# Designing a Minibinder for a Zn-Ribbon/OB-Fold Protein

The target is a Zn-ribbon domain-containing OB-fold protein from unclassified Salinibacterium. The starting binder is a 76-residue minibinder.

Target sequence: MNHPVVIRDAASSDFFEALSRDVFLLTRDRETGRVLDVQETPHMDPDRIEQFAASGYATVVSSSIIHIRGAGGVPSRDFVGIVRLDEGPWWWTRFGEVDSLLPEGARMRVAFDKSSVDRGGEVIPFFVPRIP

Starting binder sequence: RFRVRRRSRVADDEEHEKFVRAIIEFAEYIVEQYRDEGDEFDMTMGFRHANTRYTVTVSADGDGDGEMVIEETPLD

Structure prediction before any mutation:
């Protein structure tokens, strides 16, 4: 399976720096403790929010197989889906260490894909089944 | 430039709309990766959530024009 190389931008720099140290950063409202979705963070007052290290645990909302065919003609497929992080937000992710669609409710943990670092890419989070 | 079409809406509640928004966001991320390389591609995914099957198809050309269709089918 080929992964595209992720290019860091300025808005995501702290997030990717933390991934390089095996830390999955989230952002919360300091006053209420509500954990923000990634998309709402740029709209919040920066004095009101804070970053913190997430637990890394999540629960599957929905799972799929993505089928991609590019101009190069080599088809690819991957297990992907949405998890709900224990901290509350939904998160799109690739799933690793699976060979079939995951049921809703499956317990997952974050892992860190470092395979593109040698080529100048970023560490990419993905989720694998949690072994009890 | 990337158009999204929804077909056969099953429900219009907050949970359903949140899920569709999540699908659109993910698909746009993937398209962005291929658009930056100038590649054309197509992509398909299927999801189940809240008693609804979502069938997602995406096609994009190398000039950044593209279309996403999300078709919703009730489960039972």
């Amino acid at each position: 399976m080929n992964h595209p190389v992720v290019i860091r931008d300025a808005a995501s720099s702290d997030f990717f720096e933390a991934l390089s140290r095996d830390v999955f950063l989230l952002t919360r409202d300091r006053e209420t403790g509500r954990v923000l979705d990634v998309q709402e963070t740029p709209h919040m007052d920066p004095d009101r929010i804070e970053q913190f290290a997430a637990s890394g645990y999540a629960t599957v909302v929905s799972s799929s197989i993505i089928h991609i065919r590019g101009a190069g003609g080599v088809p690819s497929r991957d297990f992907v889906g949405i998890v709900r992080l224990d901290e509350g937000p939904w998160w799109w992710t690739r799933f690793g260490e699976v060979d079939s669609l995951l049921p809703e409710g499956a317990r997952m943990r974050v892992a860190f894909d470092k395979s593109s670092v040698d080529r100048g890419g970023e560490v990419i989070p993905f989720f694998v089944p949690r072994i009890p | 430039r990337f158009r999204v079409r929804r077909r056969s809406r099953v429900a219009d509640d907050e949970e359903h709309e949140k899920f569709v928004r999540a699908i659109i966001e993910f698909a746009e991320y993937i398209v962005e990766q291929y658009r930056d390389e100038g590649d054309e591609f197509d992509m398909t995914m299927g999801f189940r959530h809240a008693n609804t099957r979502y069938t997602v198809t995406v096609s994009a050309d190398g000039d950044g024009d593209g279309e996403m269709v999300i078709e919703e089918t009730p489960l039972d």

The site on the target is mostly β-strand. Val61, Ser62, Ser63, Ser64 and Ile65 form one stretch, Val80, Gly81 and Ile82 another, and Trp90 and Trp92 add two large aromatic surfaces. Around them lie Gln39 on a helix and the loop residues His3, Asp37, Ile66, His67, Ile68 and Arg69. It is a greasy surface with polar patches.

The binder meets it with two elements: its first helix (roughly Glu15 to Tyr34) and its second strand (Phe41 to His49). The strand also pairs with the target through backbone hydrogen bonds.

Structures and outcomes alike are computed, not measured: each candidate is judged from a predicted complex and how convincing its interface looks. Each one changes the working design, meaning the best so far.

## 1. Phe19Tyr + Phe47Ile + Arg48Lys

On the binder's helix, Phe19 sits against the target's Ser62, Ile82 and Trp90. On its strand, Phe47 covers Ser62, Ser64 and Trp92, while Arg48 gives a backbone hydrogen bond to Ser62. What happens if the first gains a hydroxyl, the second loses its ring and the third becomes lysine?

Prediction: this candidate ranks worse, so the starting binder remains the working design. Ile47 keeps the contacts of Phe47, and Lys48 keeps the backbone bond. Tyr19 loses Ser62, and the whole pose shifts. The contacts alone don't say which mutation is responsible.

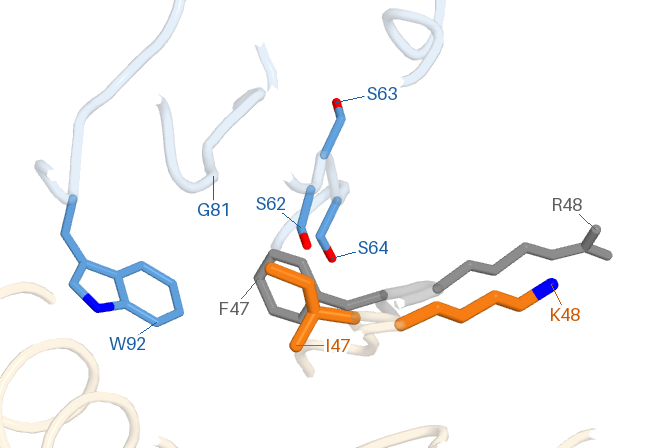
Phe47Ile and Arg48Lys beside target residues Ser62, Ser63, Ser64, Gly81 and Trp92, with the old side chains gray, the new ones orange and the target blue. Only one of the repeated predictions is pictured each time, with dashes for its possible hydrogen bonds; the description keeps to bonds found in a majority of the models.

## 2. Phe19Ser + His49Val

Phe19 is tested again, this time as a small polar serine. At the end of the binder's strand, His49, which touches the target's Val61 and Trp90, becomes valine. Can the interface absorb both?

Prediction: the pair is damaging, and the working design is unchanged. Ser19 has no steady contact with the target, and Val49 keeps only Trp90. The pose shifts again, and Lys18 and Ala22 lose contacts too. A likely reason is that serine is too small and polar to replace Phe19 on a greasy surface.

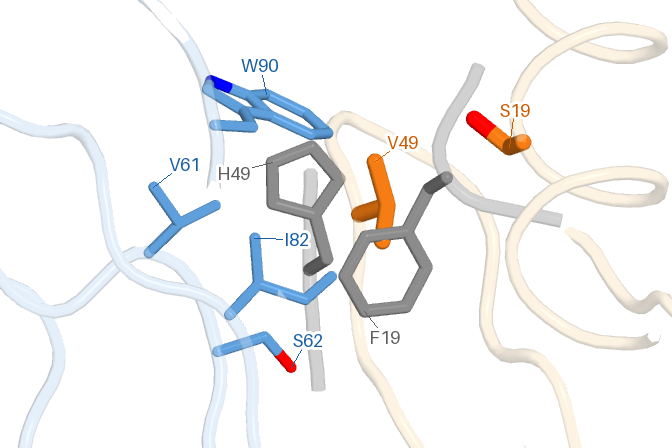
Phe19Ser and His49Val beside target residues Val61, Ser62, Ile82 and Trp90.

## 3. Phe26Ile + Tyr34His

Midway along the binder's helix, Phe26 lies against the target's Val80 and Trp92. Near the helix end, Tyr34 leans on Ile68. Both aromatic residues are replaced, one by a branched aliphatic and one by a smaller, more polar ring. Is that a loss?

Prediction: the candidate is more likely to bind, by the model, and becomes the working design. Ile26 touches Val80, Gly81 and Trp92, whereas His34 only grazes Ile68. Elsewhere, Lys18 forms a salt bridge with the target's Asp37, and Glu25 a hydrogen bond with Trp92. Isoleucine may simply fit this greasy spot well, but the two mutations are not separated.

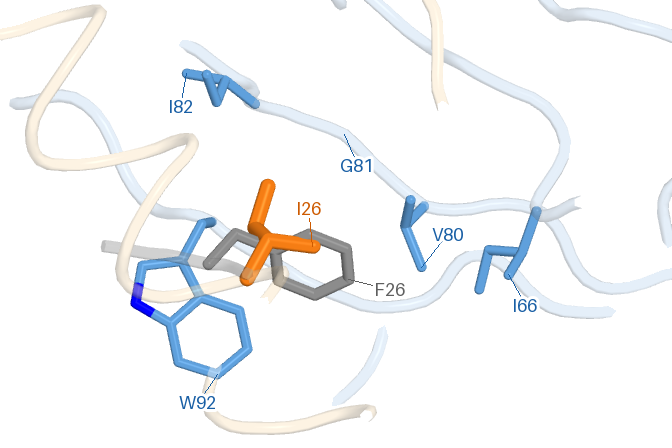
Phe26Ile beside target residues Ile66, Val80, Gly81, Ile82 and Trp92.

## 4. Ala22Leu + Ile24Thr + Phe41Leu

Ala22, on the binder's helix, makes a small contact with the target's Ile82. Ile24, also on the helix, has no steady contact. Phe41, where the strand begins, covers Ile68. Does a larger residue at 22 help, alongside a polar one at 24 and a ringless one at 41?

Prediction: the trio is advantageous, and all three mutations are carried forward. Leu22 reaches both Ile82 and Trp90, Thr24 still touches nothing, and Leu41 keeps Ile68. The extra greasy surface of Leu22 is a plausible contributor, though no candidate tests it alone.

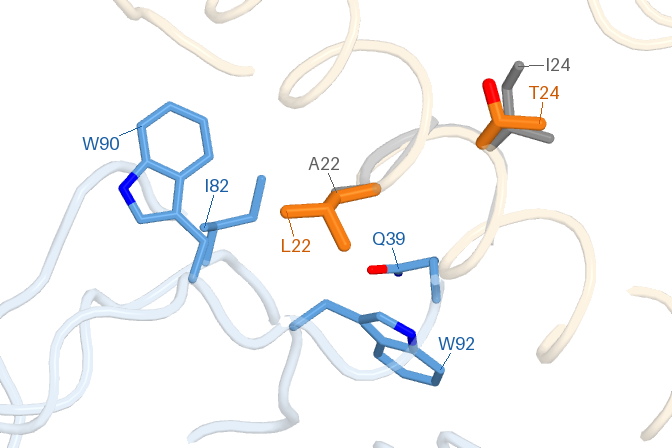
Ala22Leu and Ile24Thr beside target residues Gln39, Ile82, Trp90 and Trp92.

## 5. Gln33Glu + Glu40Thr + Glu72Asp

None of these binder residues has a steady contact in the working design. Gln33 is near the helix end, Glu40 in the loop before the strand, and Glu72 on a distant strand. Can changes at the margins matter?

Prediction: the effect is neutral, so the working design stays. Glu33 gains a salt bridge with the target's Arg94, as opposite charges allow, but Thr40 and Asp72 remain without contacts. One new charge pair at the edge evidently adds little to the predicted result.

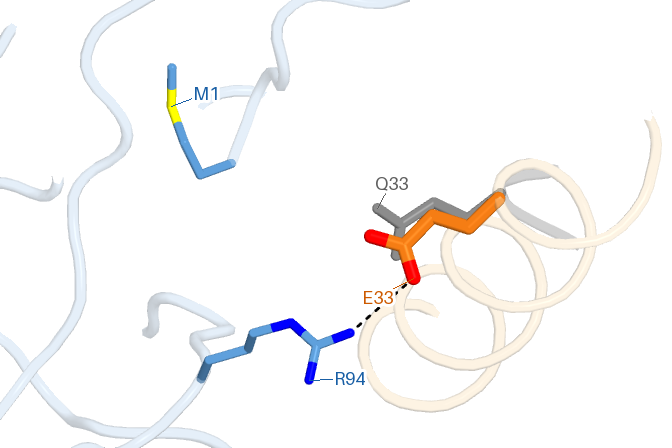
Gln33Glu beside target residues Met1 and Arg94.

## 6. Asp42Glu + Met43Phe

On the binder's strand, Asp42 pairs with the target's Arg69 through both a backbone hydrogen bond and a salt bridge. Its neighbor Met43 covers Ile66 and Ile68. Will a longer acid and an aromatic ring do the same jobs?

Prediction: the candidate is tolerated, with no real gain, and is not carried forward. Glu42 loses its steady contacts, and Phe43 keeps only Ile66. His34 now touches Ile68, which may partly compensate. The lost contacts would suggest a worse result than the model gives.

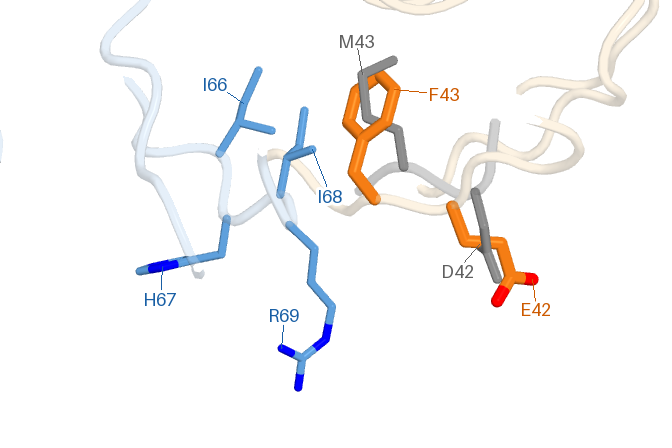
Met43Phe and Asp42Glu beside target residues Ile66, His67, Ile68 and Arg69.

## 7. Ile26Leu + Met43Ile

Ile26 now touches the target's Val80, Gly81 and Trp92, and Met43 spans Ile66 and Ile68. Does the exact shape of these greasy side chains matter?

Prediction: the model sees little difference, and the working design holds. Leu26 keeps all three contacts, while Ile43 keeps Ile68 but not Ile66. Some contacts appear nearby and others vanish, including the Lys18 salt bridge. Similar greasy character probably explains the tolerance.

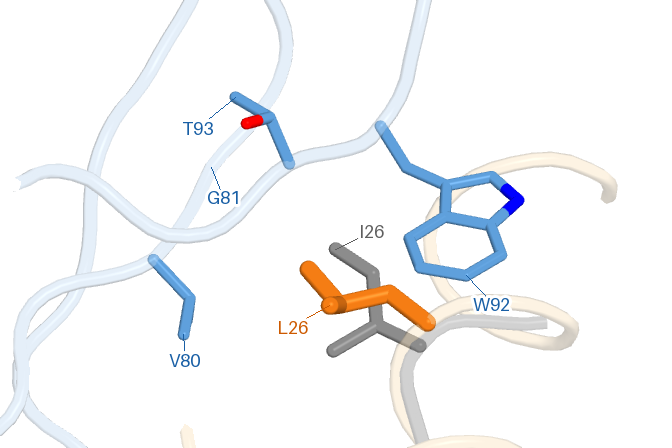
Ile26Leu beside target residues Val80, Gly81, Trp92 and Thr93.

## 8. Phe19Tyr + Leu41Phe + Phe47Met

Phe19 still rests on Ser62, Ile82 and Trp90, and Leu41 on Ile68. Phe47 now covers Ser62, Ser63, Ser64 and Val80. What if tyrosine returns at 19, phenylalanine returns at 41 and flexible methionine takes over at 47?

Prediction: binding is expected to weaken, and none of the three is kept. Tyr19 gains a hydrogen bond to Ser62, and Met47 reaches Gly81 and Ile82 but leaves Val80. Phe41 has only slight contact with Ile68 and Arg69, and Arg48 loses its backbone bond to Ser62. That lost strand contact may contribute.

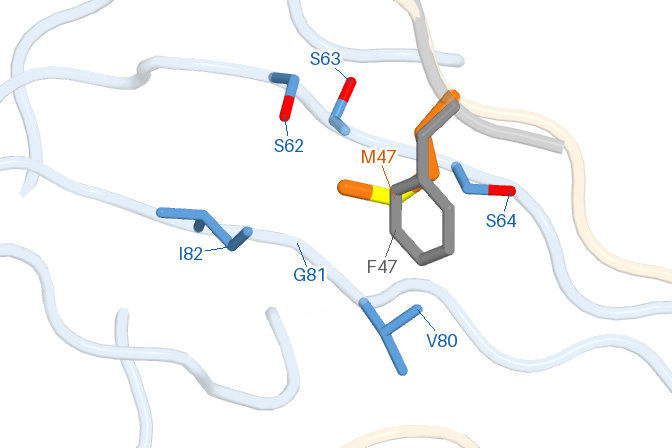
Phe47Met beside target residues Ser62, Ser63, Ser64, Val80, Gly81 and Ile82.

## 9. Ile26Gly + Phe47Tyr + Arg48Gln

This candidate strips the side chain from Ile26, which touches Val80, Gly81 and Trp92. It also adds a hydroxyl to Phe47, set against the three serines and Val80, and removes the charge of Arg48, whose backbone bonds to Ser62. Is that too much to lose?

Prediction: the outcome is roughly even, and the working design is retained. Gly26 scarcely meets Trp92, but Tyr47 forms a hydrogen bond with Trp92 while still touching Ser64, and Ile30 moves onto Trp92. Gln48 keeps the backbone bond. The new Trp92 contacts may offset the loss at 26.

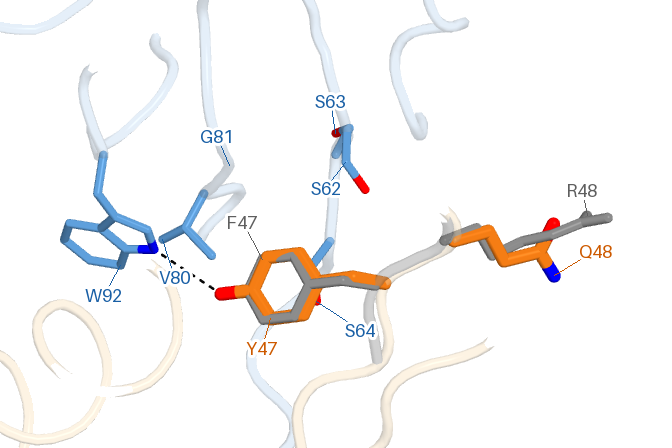
Phe47Tyr and Arg48Gln beside target residues Ser62, Ser63, Ser64, Val80, Gly81 and Trp92.

## 10. Arg21Ile + Glu25Arg

On the binder's helix, Arg21 rests against the target's Gln39. Glu25 hydrogen-bonds to Gln39 and Trp92. What if one loses its charge and the other reverses it?

Prediction: the pair is neutral, and the working design stands. Ile21 makes no steady contact, and Arg25 keeps Trp92 but not its hydrogen bonds. Tyr29 gains a hydrogen bond to the target's His3, and Gln33 one to the backbone of Asn2. These may make up for what is lost.

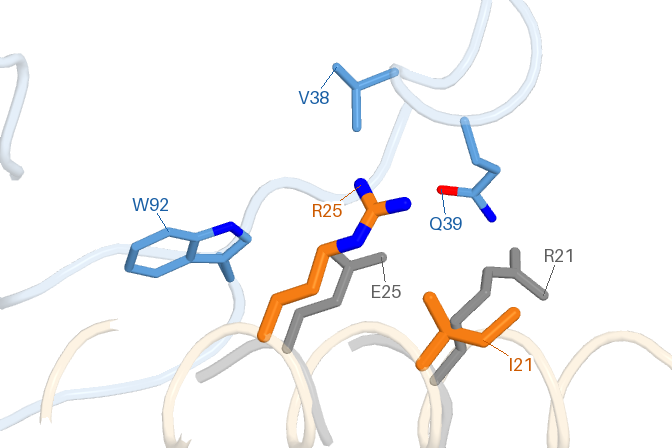
Glu25Arg and Arg21Ile beside target residues Val38, Gln39 and Trp92.

## 11. Phe19Tyr + Ile26Lys

Tyrosine is tried once more at Phe19, which sits on Ser62, Ile82 and Trp90. With it, Ile26, on Val80, Gly81 and Trp92, becomes a charged lysine. Can the helix carry a charge there?

Prediction: the candidate is strongly deleterious, ranking far worse, and is dropped. Tyr19 keeps every contact of Phe19 and adds a hydrogen bond to Ser62. Lys26 keeps only Trp92, and Glu25 loses its hydrogen bond there. Placing a charge against a greasy surface is the likelier cause, though the mutations were not tested apart.

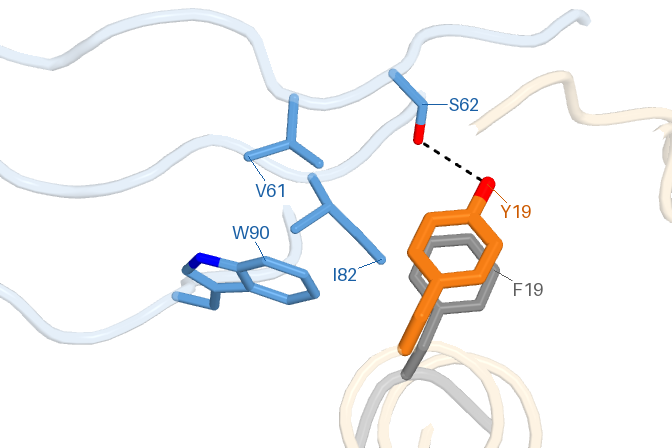
Phe19Tyr beside target residues Val61, Ser62, Ile82 and Trp90.

## 12. Leu22Glu + Ile23Val + Phe47Tyr

Leu22 covers the target's Ile82 and Trp90, and its neighbor Ile23 only brushes Ile82. Phe47 lies over the three serines and Val80. How does the interface respond to an acid at 22, a slight trim at 23 and tyrosine at 47?

Prediction: the trio ranks worse and is not adopted. Glu22 loses Ile82, while Val23 behaves like Ile23. Tyr47 again gains a hydrogen bond to Trp92, but the Lys18 salt bridge and Glu25's bond to Trp92 disappear. A negative charge beside Ile82 is a reasonable suspect.

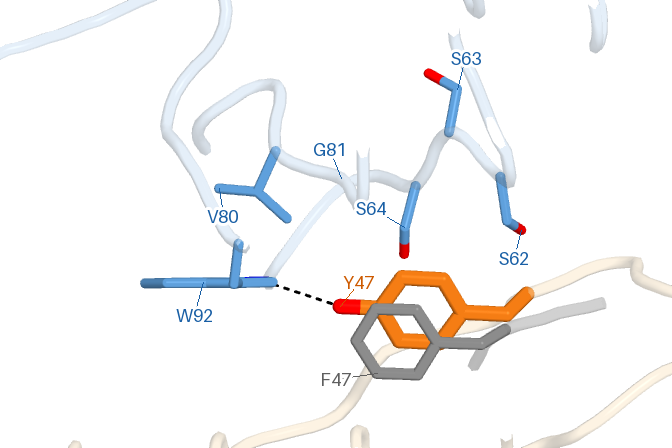
Phe47Tyr beside target residues Ser62, Ser63, Ser64, Val80, Gly81 and Trp92.

## 13. Glu25Asp + Gly46Val

Glu25 hydrogen-bonds to the target's Gln39 and Trp92. Gly46, on the strand, offers a backbone hydrogen bond to Ser64. Does a shorter acid still reach, and does the strand accept a side chain at 46?

Prediction: both are tolerated together, leaving the working design in place. Asp25 keeps its bond to Gln39 and its contact with Trp92 but loses the bond to Trp92. Val46 keeps the backbone bond, which does not depend on a particular side chain.

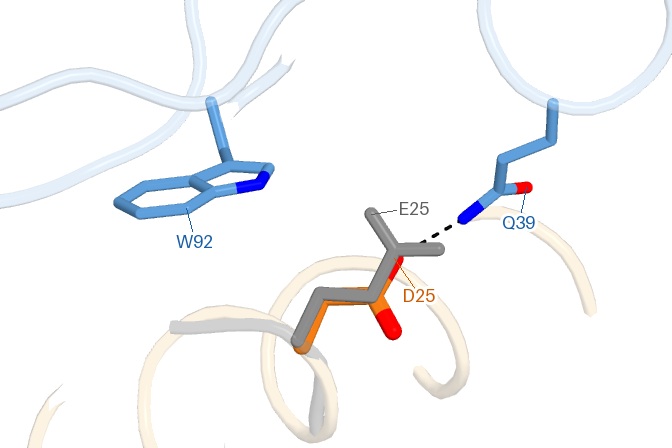
Glu25Asp beside target residues Gln39 and Trp92.

## 14. Glu25Gly + Phe47Trp + Arg48Leu

Here Glu25, with its bonds to Gln39 and Trp92, loses its side chain. Phe47, over the serines and Val80, becomes the larger tryptophan, and Arg48, bonded to Ser62 through its backbone, becomes leucine. Does more aromatic surface pay for the rest?

Prediction: the candidate is less likely to bind, by the model, and the working design remains. Trp47 keeps all the old contacts and adds Gly81 and Ile82, and Leu48 keeps the backbone bond. Gly25 touches nothing, however, and Ile26 loses Val80 and Gly81. The bulkier ring may displace its neighbor.

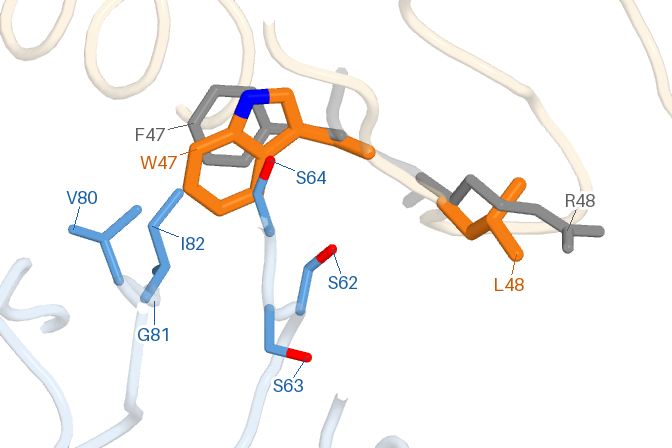
Phe47Trp and Arg48Leu beside target residues Ser62, Ser63, Ser64, Val80, Gly81 and Ile82.

## 15. Glu15Ala + Phe19Leu + Leu41Phe

At the start of the helix's contact surface, Glu15 touches the target's Trp90. Phe19 covers Ser62, Ile82 and Trp90, and Leu41 covers Ile68. Can smaller greasy residues serve at 15 and 19 while the ring returns at 41?

Prediction: the three are neutral together, so nothing changes in the working design. Ala15 stays on Trp90, Leu19 keeps Ile82 and Trp90, and Phe41 touches Ile68 and Ala71. The Lys18 salt bridge is lost. Leucine probably works at 19 because it remains greasy.

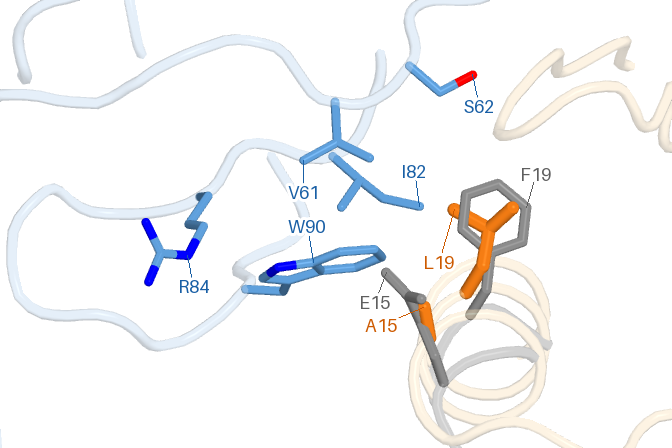
Phe19Leu and Glu15Ala beside target residues Val61, Ser62, Ile82, Arg84 and Trp90.

## 16. Glu15Lys + Ile30Leu + Phe47Leu

Glu15 rests on Trp90, Ile30 on the target's Ile66, and Phe47 on the serines and Val80. What follows from reversing the charge at 15, reshaping 30 and removing the ring at 47?

Prediction: binding is expected to weaken, and the working design is kept. Lys15 and Leu30 have only faint contact with their old partners, and Leu47 retains Ser64 alone. Leucine's smaller surface may explain the loss at 47, but all three positions slip at once.

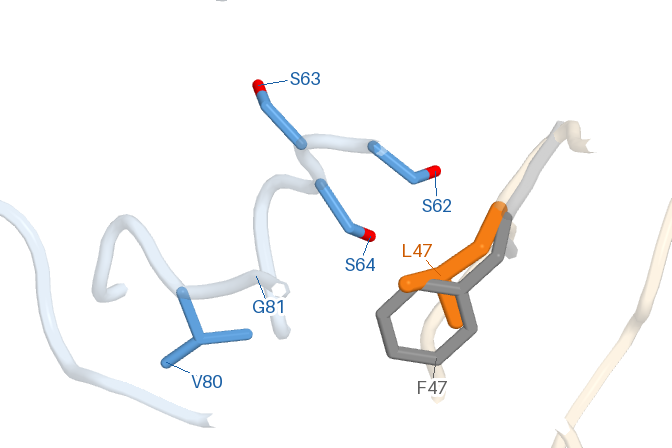
Phe47Leu beside target residues Ser62, Ser63, Ser64, Val80 and Gly81.

## The best design and what this target wants

The overall best is the candidate from trial 4. It carries Ala22Leu + Ile24Thr + Phe26Ile + Tyr34His + Phe41Leu and ranks far better than the start, with a confidently predicted interface.

Final binder sequence: RFRVRRRSRVADDEEHEKFVRLITEIAEYIVEQHRDEGDELDMTMGFRHANTRYTVTVSADGDGDGEMVIEETPLD

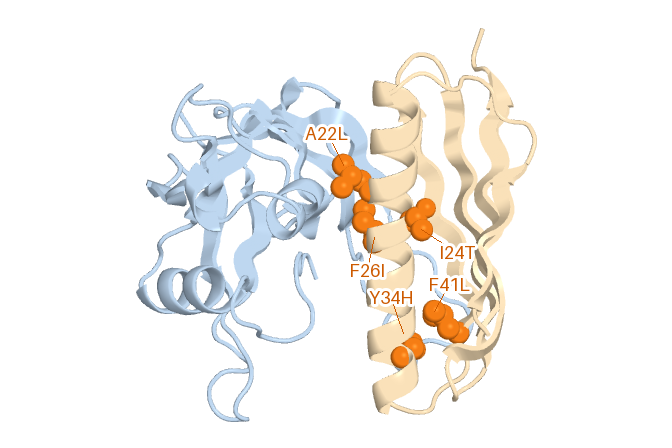
The whole final complex, with the target pale blue, the binder pale orange and the side chains that differ from the start shown as orange spheres.

The predictions favor a greasy helix face against Ile82, Val80 and the two tryptophans. Position 19 suits phenylalanine and tolerates leucine. Serine and tyrosine there appear only in losing candidates, always with other mutations. Position 22 seems to favor leucine over glutamate. Position 26 accepts isoleucine or leucine and even tolerates glycine in one combination, but lysine looks like a poor choice.

On the strand, Phe47 is the safest choice over the serines and Val80. Isoleucine, methionine, leucine and tryptophan all occur in weaker candidates, while tyrosine gives mixed results. Positions 41 and 43 need greasy side chains for Ile66 and Ile68, with some freedom of shape. The backbone bonds from 46 and 48 to Ser64 and Ser62 survive most side-chain changes and are worth preserving.

Polar contacts at the rim look helpful but replaceable. Glu25 can become aspartate or arginine without clear cost, and Asp42 can become glutamate. The main things to avoid are charges buried against the greasy center and several contact residues trimmed at once. Because most mutations were tested in groups, these are leanings, not rules, and whether any of these designs really binds is unknown.